The target was the LTD domain of Drosophila melanogaster Lamin-C.

Target sequence: SEYSVNAAAKGDLEIIEADVEGRFIKLHNKGTEEINLTGWQLTRIAGDEELAFKFSRGSKVLGGASVTIWSVDAGTAHDPPNNLVMKKKWPVANSMRSVLANADKEDVASYDRVR

Starting antibody Fv, numbered sequentially along each chain: VH: EVQLVESGGGLVQPGGSLRLSCAASGFTLDTKNINWVRQAPGKGLEWVGEIENFVNESTTHYAESVKGRFTISRDDSKNSLYLQMNSLKTEDTAVYYCARIPPSWAVLPGKKLKKDPWGQGTTVTVSS VL: DIVMTQTPLSLSVTPGQPASISCKSSQSLLISFGRTLLNWVLQKPGQSPQRLIYEASKRVSGVPDRFSGSGSGTDFTLKISRVEAEDVGVYYCMQNRKLITFGQGTKLEIK

The predicted pose of the binder on its target:
Amino acid sequence: SEYSVNAAAKGDLEIIEADVEGRFIKLHNKGTEEINLTGWQLTRIAGDEELAFKFSRGSKVLGGASVTIWSVDAGTAHDPPNNLVMKKKWPVANSMRSVLANADKEDVASYDRVR
Amino acid sequence: EVQLVESGGGLVQPGGSLRLSCAASGFTLDTKNINWVRQAPGKGLEWVGEIENFVNESTTHYAESVKGRFTISRDDSKNSLYLQMNSLKTEDTAVYYCARIPPSWAVLPGKKLKKDPWGQGTTVTVSS
Amino acid sequence: DIVMTQTPLSLSVTPGQPASISCKSSQSLLISFGRTLLNWVLQKPGQSPQRLIYEASKRVSGVPDRFSGSGSGTDFTLKISRVEAEDVGVYYCMQNRKLITFGQGTKLEIK
């Protein structure tokens, strides 16, 4: 393949899927403890475009659970805590980076698809 | 070409109001965090405030020196944002810049940050 | 607010000689993965500001390698290995760990 995919995580919360058509980005908590996402931020960089989504108060992911952040046009209902719909579409390009930062602005997970 | 252009500066009396505009071309402004920075004559740079992207509810933040007097807003239909300045003081005399200053991690692997877009600045003079 | 303090406030340098500017922050700018949210900004005469250095030591695209940054935590340095006439202007350190703040600026002149 002419693409490389690289994912990294500092702790239990991982980016496990970043849809190439920009419909969603999916996080998974591989640990046993709930993670509070208040003030965390998920950013997609696609070519020269970027979009950051900040998790609102009360956002969380239970141990073993996933949370999916859907684009506005994905046709999915906003159903916290596991299905969050944002007001814009995730940008897309041939090379993309998705980065999760905690409330202290520290990047803790990434998912890169680079051509 | 990514470009930011400020307009709306001028001469105003203390206590007056003025609205500055920042128009973007070459990128969609409502998906970006945008900062206002000013520079008084012969002085250094001073951050004035920022507006967060539309997805984050266009949340605004202000320097203490302007809080309560200045308001940042956006008009997505014009790919523009505004700095409404009320209760102006002589200390507000400055060149005002709008700028997009991305965080360091907004870079693809193996790449460097590109030059930040800054406008050319618009001059506000608050004088009797 | 995080207070940024620069020294010196003015610097006069013979062309071809090195220059060094110091910046101290009132709080640590270090975050995870060793990232340090300290930037250096240059404003040339009559121009808008431009960022030269981010994350304390990384050059923005197009910035000559004679510019180098170092430091972590609260103490930072910008060095120009060989000053050229085009380097004149005012240099600011700027933090973006919290709401942006700038140092007072260091005016670099050629003597």

All structures and outcomes here were computed, not measured.

## Round 1

Heavy-chain lysine 32 to asparagine, glutamate 57 to tryptophan and proline 103 to asparagine scored far below the parent sequence, here the starting antibody. Lys32 in CDR-H1 and Glu57 in CDR-H2 had formed salt bridges with target Glu49 and Lys87, respectively. Their neutral replacements only grazed the target, so lost charge pairing probably contributed.

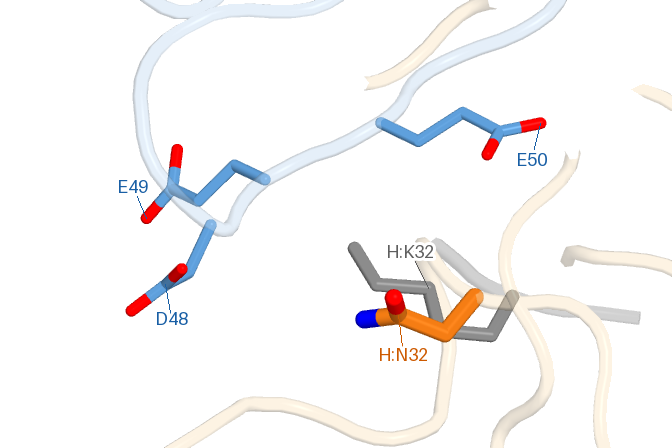
Heavy-chain lysine 32 (gray) to asparagine (orange), with target Asp48, Glu49 and Glu50 in blue. These views use one predicted model apiece and draw its polar contacts as dashes; the text follows the consensus of the predictions, so the two can differ.

## Round 2

Heavy-chain glutamate 52 to glutamine and leucine 108 to tyrosine, with light-chain arginine 35 to lysine, were predicted to be severely damaging. No reliable binding mode emerged. The mutations put at risk salt bridges to target Lys54 and Asp107, along with the leucine's fit against target Ile45, Ser95, Met96 and Arg97.

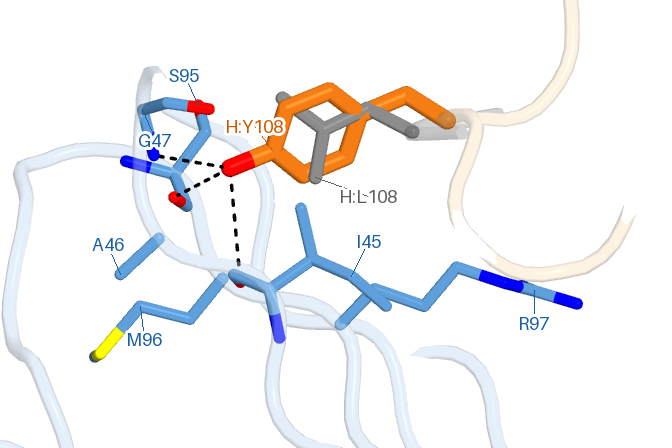
Heavy-chain leucine 108 to tyrosine, near target Ile45, Met96 and Arg97.

## Round 3

Heavy-chain proline 103 to arginine and valine 107 to leucine, both in CDR-H3, came out behind in the prediction. The arginine lay against target Lys105, where like charges may have repelled, and the leucine lacked the valine's backbone hydrogen bond to target Arg97.

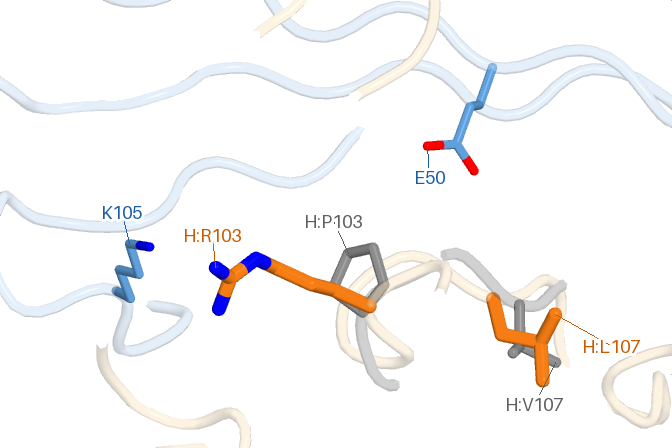
Heavy-chain proline 103 to arginine and valine 107 to leucine, with target Glu50 and Lys105.

## Round 4

Heavy-chain proline 102 to histidine and tryptophan 105 to phenylalanine probably diminished predicted binding. The smaller aromatic ring still met target Thr43, and the histidine remained peripheral. Any cost may have been indirect, since heavy-chain Arg100 lost its salt bridge to target Glu50.

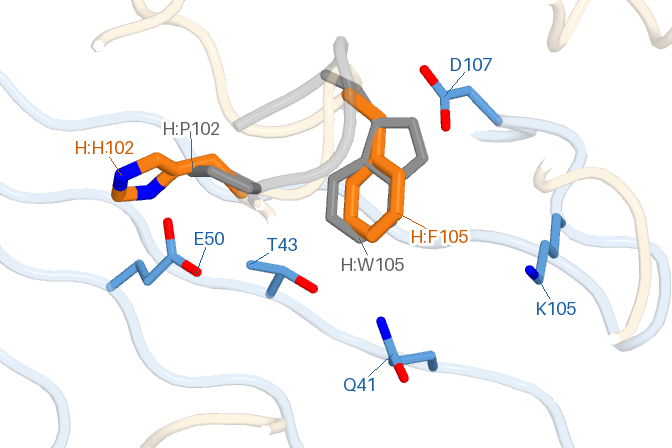
Heavy-chain proline 102 to histidine and tryptophan 105 to phenylalanine, with target Thr43 and Glu50.

## Round 5

With heavy-chain aspartate 30 to tyrosine and proline 109 to alanine, the design scored far below the parent sequence and could not be placed with confidence. The aspartate had paired with target Lys88, while the proline had rested on target Arg97, Asp112 and Val114. Losing either the charge or the rigid ring could have mattered.

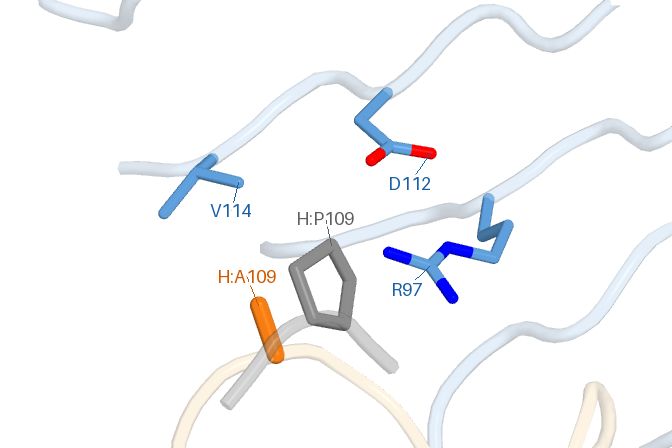
Heavy-chain proline 109 to alanine, near target Arg97, Asp112 and Val114.

## Round 6

Heavy-chain asparagine 56 to serine and proline 109 to glutamine, with light-chain phenylalanine 33 to tryptophan and asparagine 96 to valine, were predicted to diminish binding sharply. The complex was too uncertain to reveal new contacts. This second setback involving heavy-chain Pro109 suggested that it helped shape CDR-H3, although neither round isolated it.

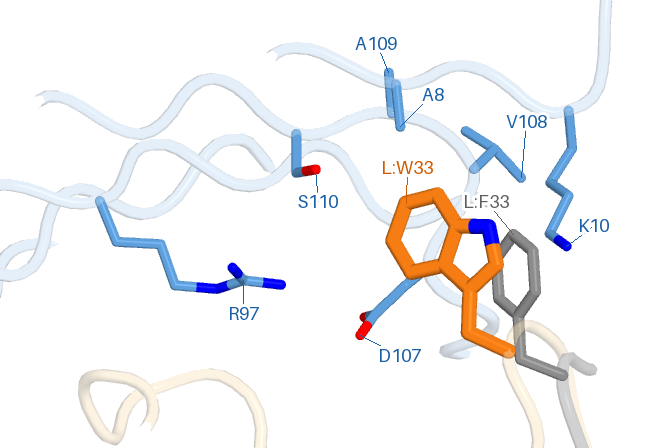
Light-chain phenylalanine 33 to tryptophan, near target Lys10, Asp107 and Val108.

## Round 7

Heavy-chain valine 107 to leucine with light-chain phenylalanine 33 to aspartate was predicted to be damaging. In CDR-L1, a ring that had covered target Lys10, Asp107 and Val108 gave way to a negative charge beside that same Asp107. The heavy-chain backbone bond to target Arg97 also disappeared.

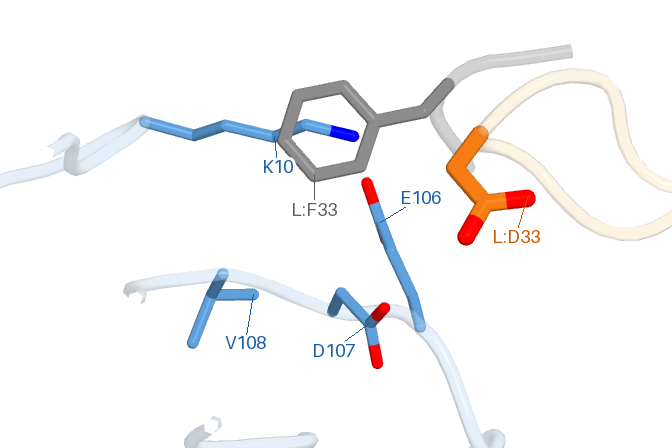
Light-chain phenylalanine 33 to aspartate, near target Lys10, Glu106 and Asp107.

## Round 8

Heavy-chain asparagine 56 to threonine and proline 103 to lysine, with light-chain serine 32 to lysine and arginine 97 to alanine, came out far behind in the prediction. The asparagine and serine had hydrogen-bonded to the target backbone at Lys54 and Asp107. Without a dependable structure, the cause remained unresolved.

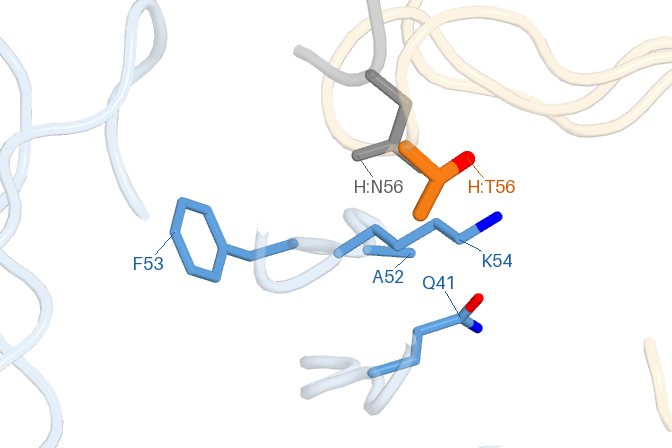
Heavy-chain asparagine 56 to threonine, near target Ala52, Phe53 and Lys54.

## Round 9

Heavy-chain phenylalanine 54 to aspartate and valine 55 to phenylalanine, with light-chain serine 32 to tyrosine and phenylalanine 33 to leucine, scored about level with the parent sequence and were not kept. The leucine preserved the old ring's contacts, whereas the aspartate made no lasting ones. A new salt bridge from heavy-chain Glu50 to target Lys105 may have offset the losses.

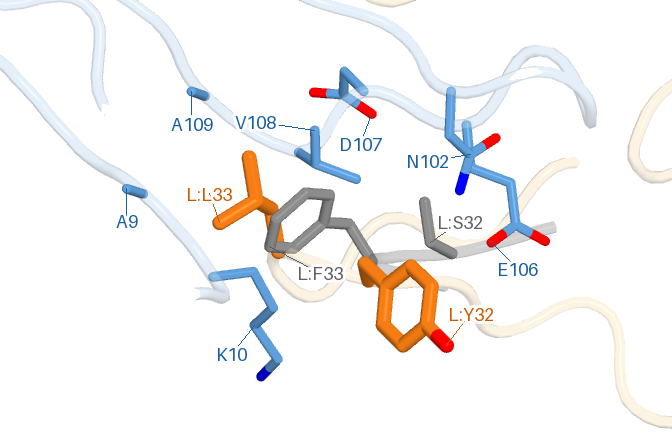
Light-chain serine 32 to tyrosine and phenylalanine 33 to leucine, with target Lys10, Glu106 and Asp107.

## Round 10

Heavy-chain proline 102 to arginine with light-chain phenylalanine 33 to aspartate was predicted to be tolerated, without enough change to be kept. The arginine formed salt bridges with target Asp48 and Glu50. The aspartate bonded to the backbone of target Asp107 but sat near its negative charge, so gains and costs may have balanced.

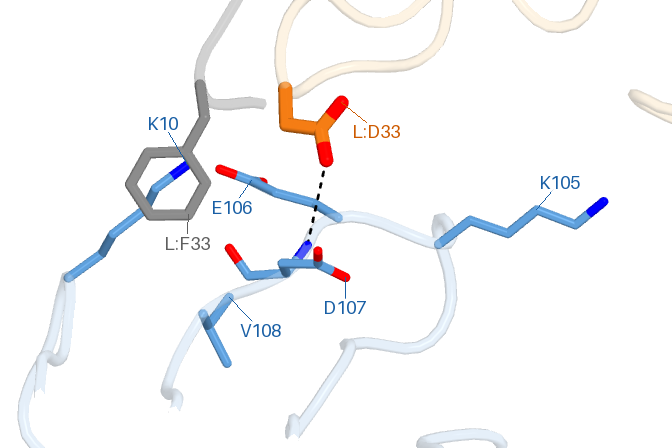
Light-chain phenylalanine 33 to aspartate, beside target Glu106 and Asp107.

## Round 11

Heavy-chain asparagine 56 to aspartate, proline 103 to arginine and valine 107 to leucine, with light-chain isoleucine 31 to arginine, were predicted to boost binding. All four entered the parent sequence.

Light-chain Ile31 had simply leaned on target Glu106. The arginine formed a salt bridge with target Asp107 and bonded to the backbone of target Lys105, a plausible match for this largely acidic loop. Heavy-chain position 56 shifted its hydrogen bond from the backbone of target Lys54 to that of Lys87. Unlike in round 3, heavy-chain Arg103 paired with target Glu50, and heavy-chain Leu107 kept the bond to target Arg97. The same mutations thus made different contacts in different company.

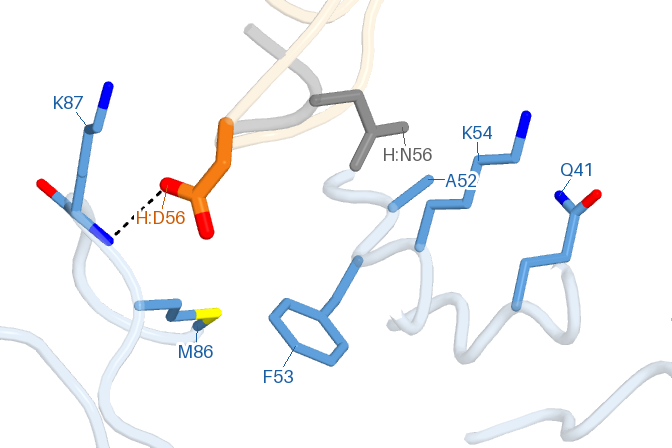
Heavy-chain asparagine 56 to aspartate, with target Lys54 and Lys87.

## Round 12

Heavy-chain aspartate 56 to tyrosine, alanine 106 to glutamine and leucine 108 to tyrosine, with light-chain arginine 97 to tyrosine, scored below the new parent sequence. Heavy-chain Tyr56 added contacts with target Phe53, Val85 and Met86. However, CDR-H3 lost the leucine's packing against target Met96 and Arg97, and salt bridges to target Glu50 and Glu106 disappeared, perhaps outweighing those additions.

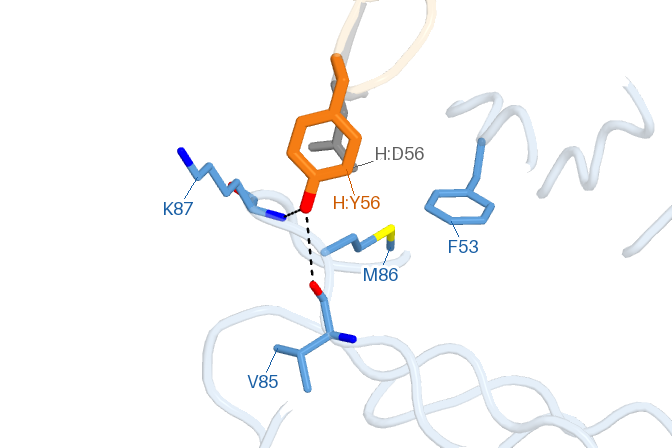
Heavy-chain aspartate 56 to tyrosine, near target Phe53, Met86 and Lys87.

## Round 13

Heavy-chain leucine 107 to phenylalanine with light-chain phenylalanine 33 to aspartate left predicted binding about unchanged, and the parent sequence stood. Heavy-chain position 107 traded its backbone bond to target Arg97 for packing against target Ile45. The aspartate hydrogen-bonded to target Lys10 and Asp107, possibly compensating for charge repulsion.

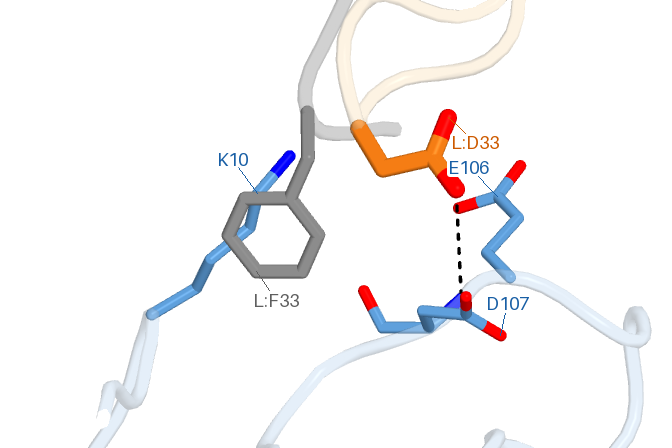
Light-chain phenylalanine 33 to aspartate near target Lys10 and Asp107, with the old binder overlaid on the new pose.

## Round 14

Heavy-chain isoleucine 101 to leucine and tryptophan 105 to phenylalanine were predicted to be slightly advantageous and were carried forward. Neither residue at position 101 engaged the target consistently. The phenylalanine met target Thr43, whereas the tryptophan had lain against target Val99 and Asp107. The contacts did not clearly explain the gain, and the same ring change had accompanied a probable loss in round 4.

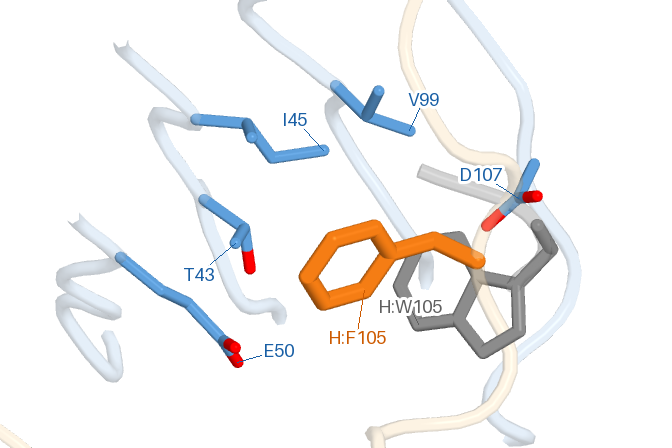
Heavy-chain tryptophan 105 to phenylalanine, with target Thr43, Val99 and Asp107.

## Round 15

Heavy-chain serine 58 to threonine, with light-chain lysine 58 to asparagine and leucine 99 to aspartate, came out slightly ahead in the prediction and joined the parent sequence. None of these positions touched the target steadily before or after, so the contacts offered no explanation.

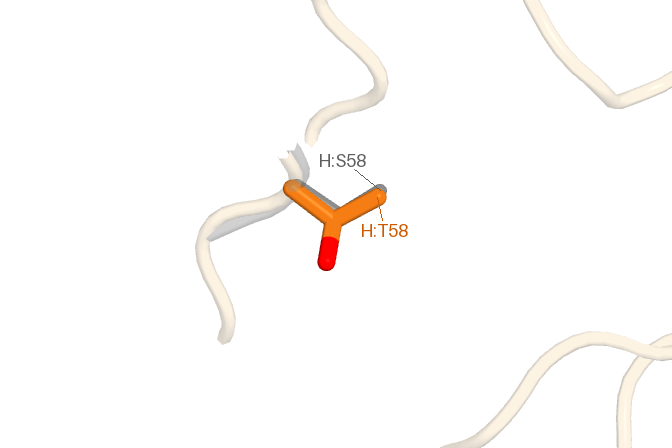
Heavy-chain serine 58 to threonine, with no target residue close enough to show.

## Round 16

Heavy-chain aspartate 56 to asparagine with light-chain arginine 35 to histidine was predicted to diminish binding. The asparagine stayed against target Lys87 but lost the hydrogen bond to its backbone. Histidine, shorter than arginine and mostly neutral, did not maintain the salt bridge to target Asp107. Either loss could have contributed.

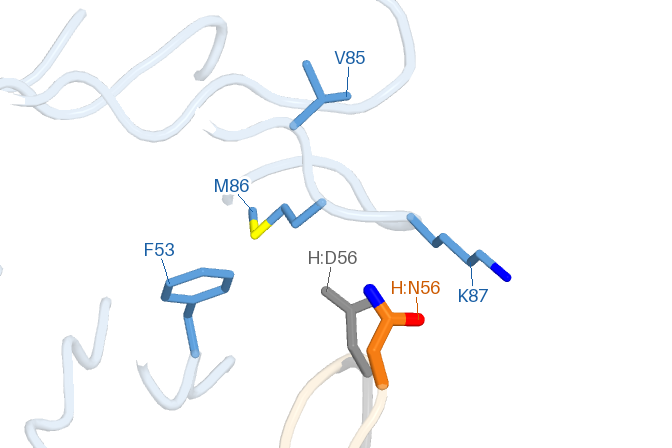
Heavy-chain aspartate 56 to asparagine, near target Phe53 and Lys87.

## Round 17

Heavy-chain aspartate 56 to asparagine and lysine 111 to glutamate, with light-chain phenylalanine 33 to tyrosine, scored far below the parent sequence. The tyrosine gained bonds to the target backbone at Val108 and Ala109, but the asparagine left target Lys87, and heavy-chain Leu108 lost target Met96 and Arg97. The charge reversal lay outside the stable contacts, so any effect from it was presumably indirect.

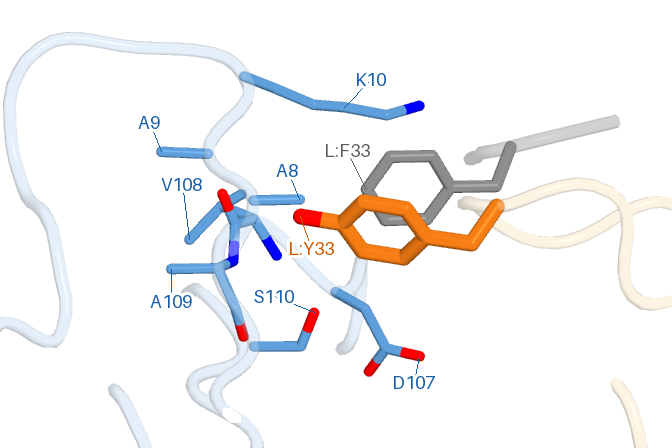
Light-chain phenylalanine 33 to tyrosine, near target Asp107, Val108 and Ala109.

## Round 18

Heavy-chain aspartate 30 to glutamine, lysine 32 to arginine and leucine 108 to glutamate, with light-chain arginine 31 to histidine, were predicted to be tolerated but brought no clear gain and were dropped. The glutamine and histidine held hydrogen bonds to target Lys88 and Lys105, respectively. The glutamate gave up the leucine's packing, perhaps balanced by the new arginine's salt bridge to target Glu50.

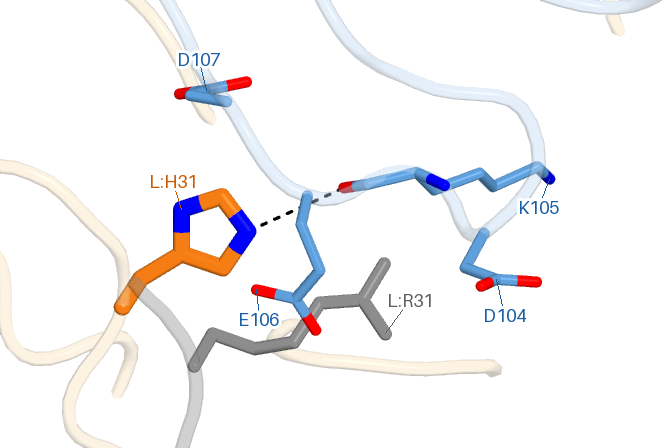
Light-chain arginine 31 to histidine, beside target Lys105, Glu106 and Asp107.

## Round 19

Heavy-chain phenylalanine 54 to aspartate, glutamate 57 to tryptophan and leucine 108 to histidine were predicted to be strongly damaging. The antibody shifted on the target, losing salt bridges to target Lys54 and Lys88. The histidine lay against target Asn94, Val114 and Arg115, away from the leucine's site, which suggested that several anchors had been disturbed together.

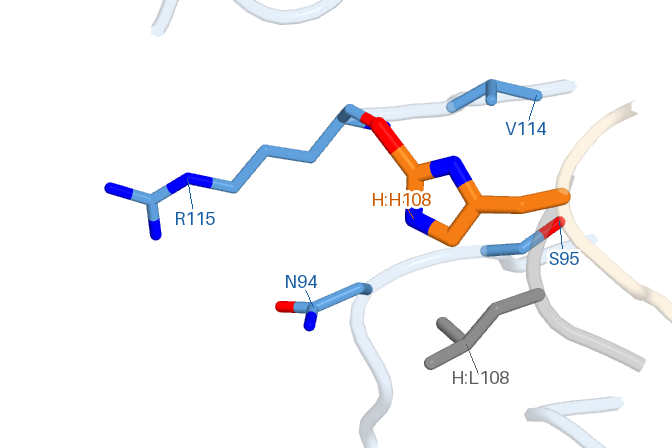
Heavy-chain leucine 108 to histidine near target Asn94, Val114 and Arg115, with the old binder overlaid on the new pose.

## The final design and its lessons

The best design came from round 15. It combined the mutations of rounds 11, 14 and 15 and scored far above the starting antibody, with a confidently predicted interface.

Final sequence: VH: EVQLVESGGGLVQPGGSLRLSCAASGFTLDTKNINWVRQAPGKGLEWVGEIENFVDETTTHYAESVKGRFTISRDDSKNSLYLQMNSLKTEDTAVYYCARLPRSFALLPGKKLKKDPWGQGTTVTVSS VL: DIVMTQTPLSLSVTPGQPASISCKSSQSLLRSFGRTLLNWVLQKPGQSPQRLIYEASNRVSGVPDRFSGSGSGTDFTLKISRVEAEDVGVYYCMQNRKDITFGQGTKLEIK

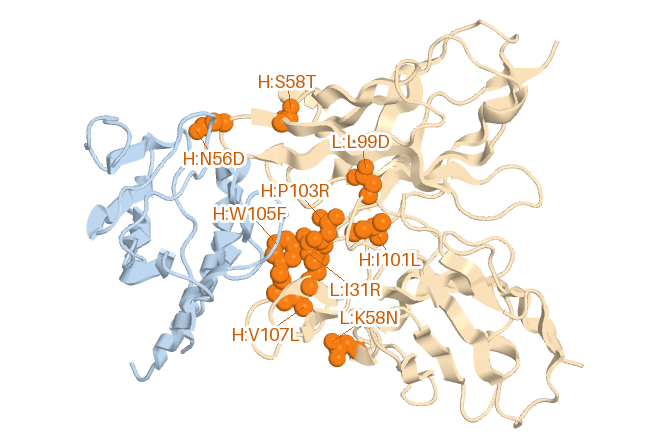
The final complex, with the target pale blue, the binder pale orange and side chains that differ from the start as orange spheres.

The predictions favored charges matched to each patch of the target. Acidic heavy-chain residues 30, 52 and 57 paired with target Lys88, Lys105 and Lys54, respectively, and heavy-chain Lys114 with target Asp48. Light-chain arginines 31, 35 and 97 engaged the target loop from Lys105 to Asp107. Short polar side chains, heavy-chain Asp56 and light-chain Ser32, added hydrogen bonds to the target backbone.

They also favored nonpolar packing: heavy-chain Phe54 and Val55 along the target strand from Leu51 to Lys54, heavy-chain Leu108 against target Ile45 and Met96, and heavy-chain Pro109 against target Val114. Light-chain position 33 appeared more permissive, with leucine or aspartate present in some tolerated combinations.

The predictions argued against replacing heavy-chain Pro109 or Asp56, putting aromatic rings at heavy-chain positions 57 or 108, and removing salt bridges without compensation. Because every round combined mutations, these preferences remained inferences about positions acting together.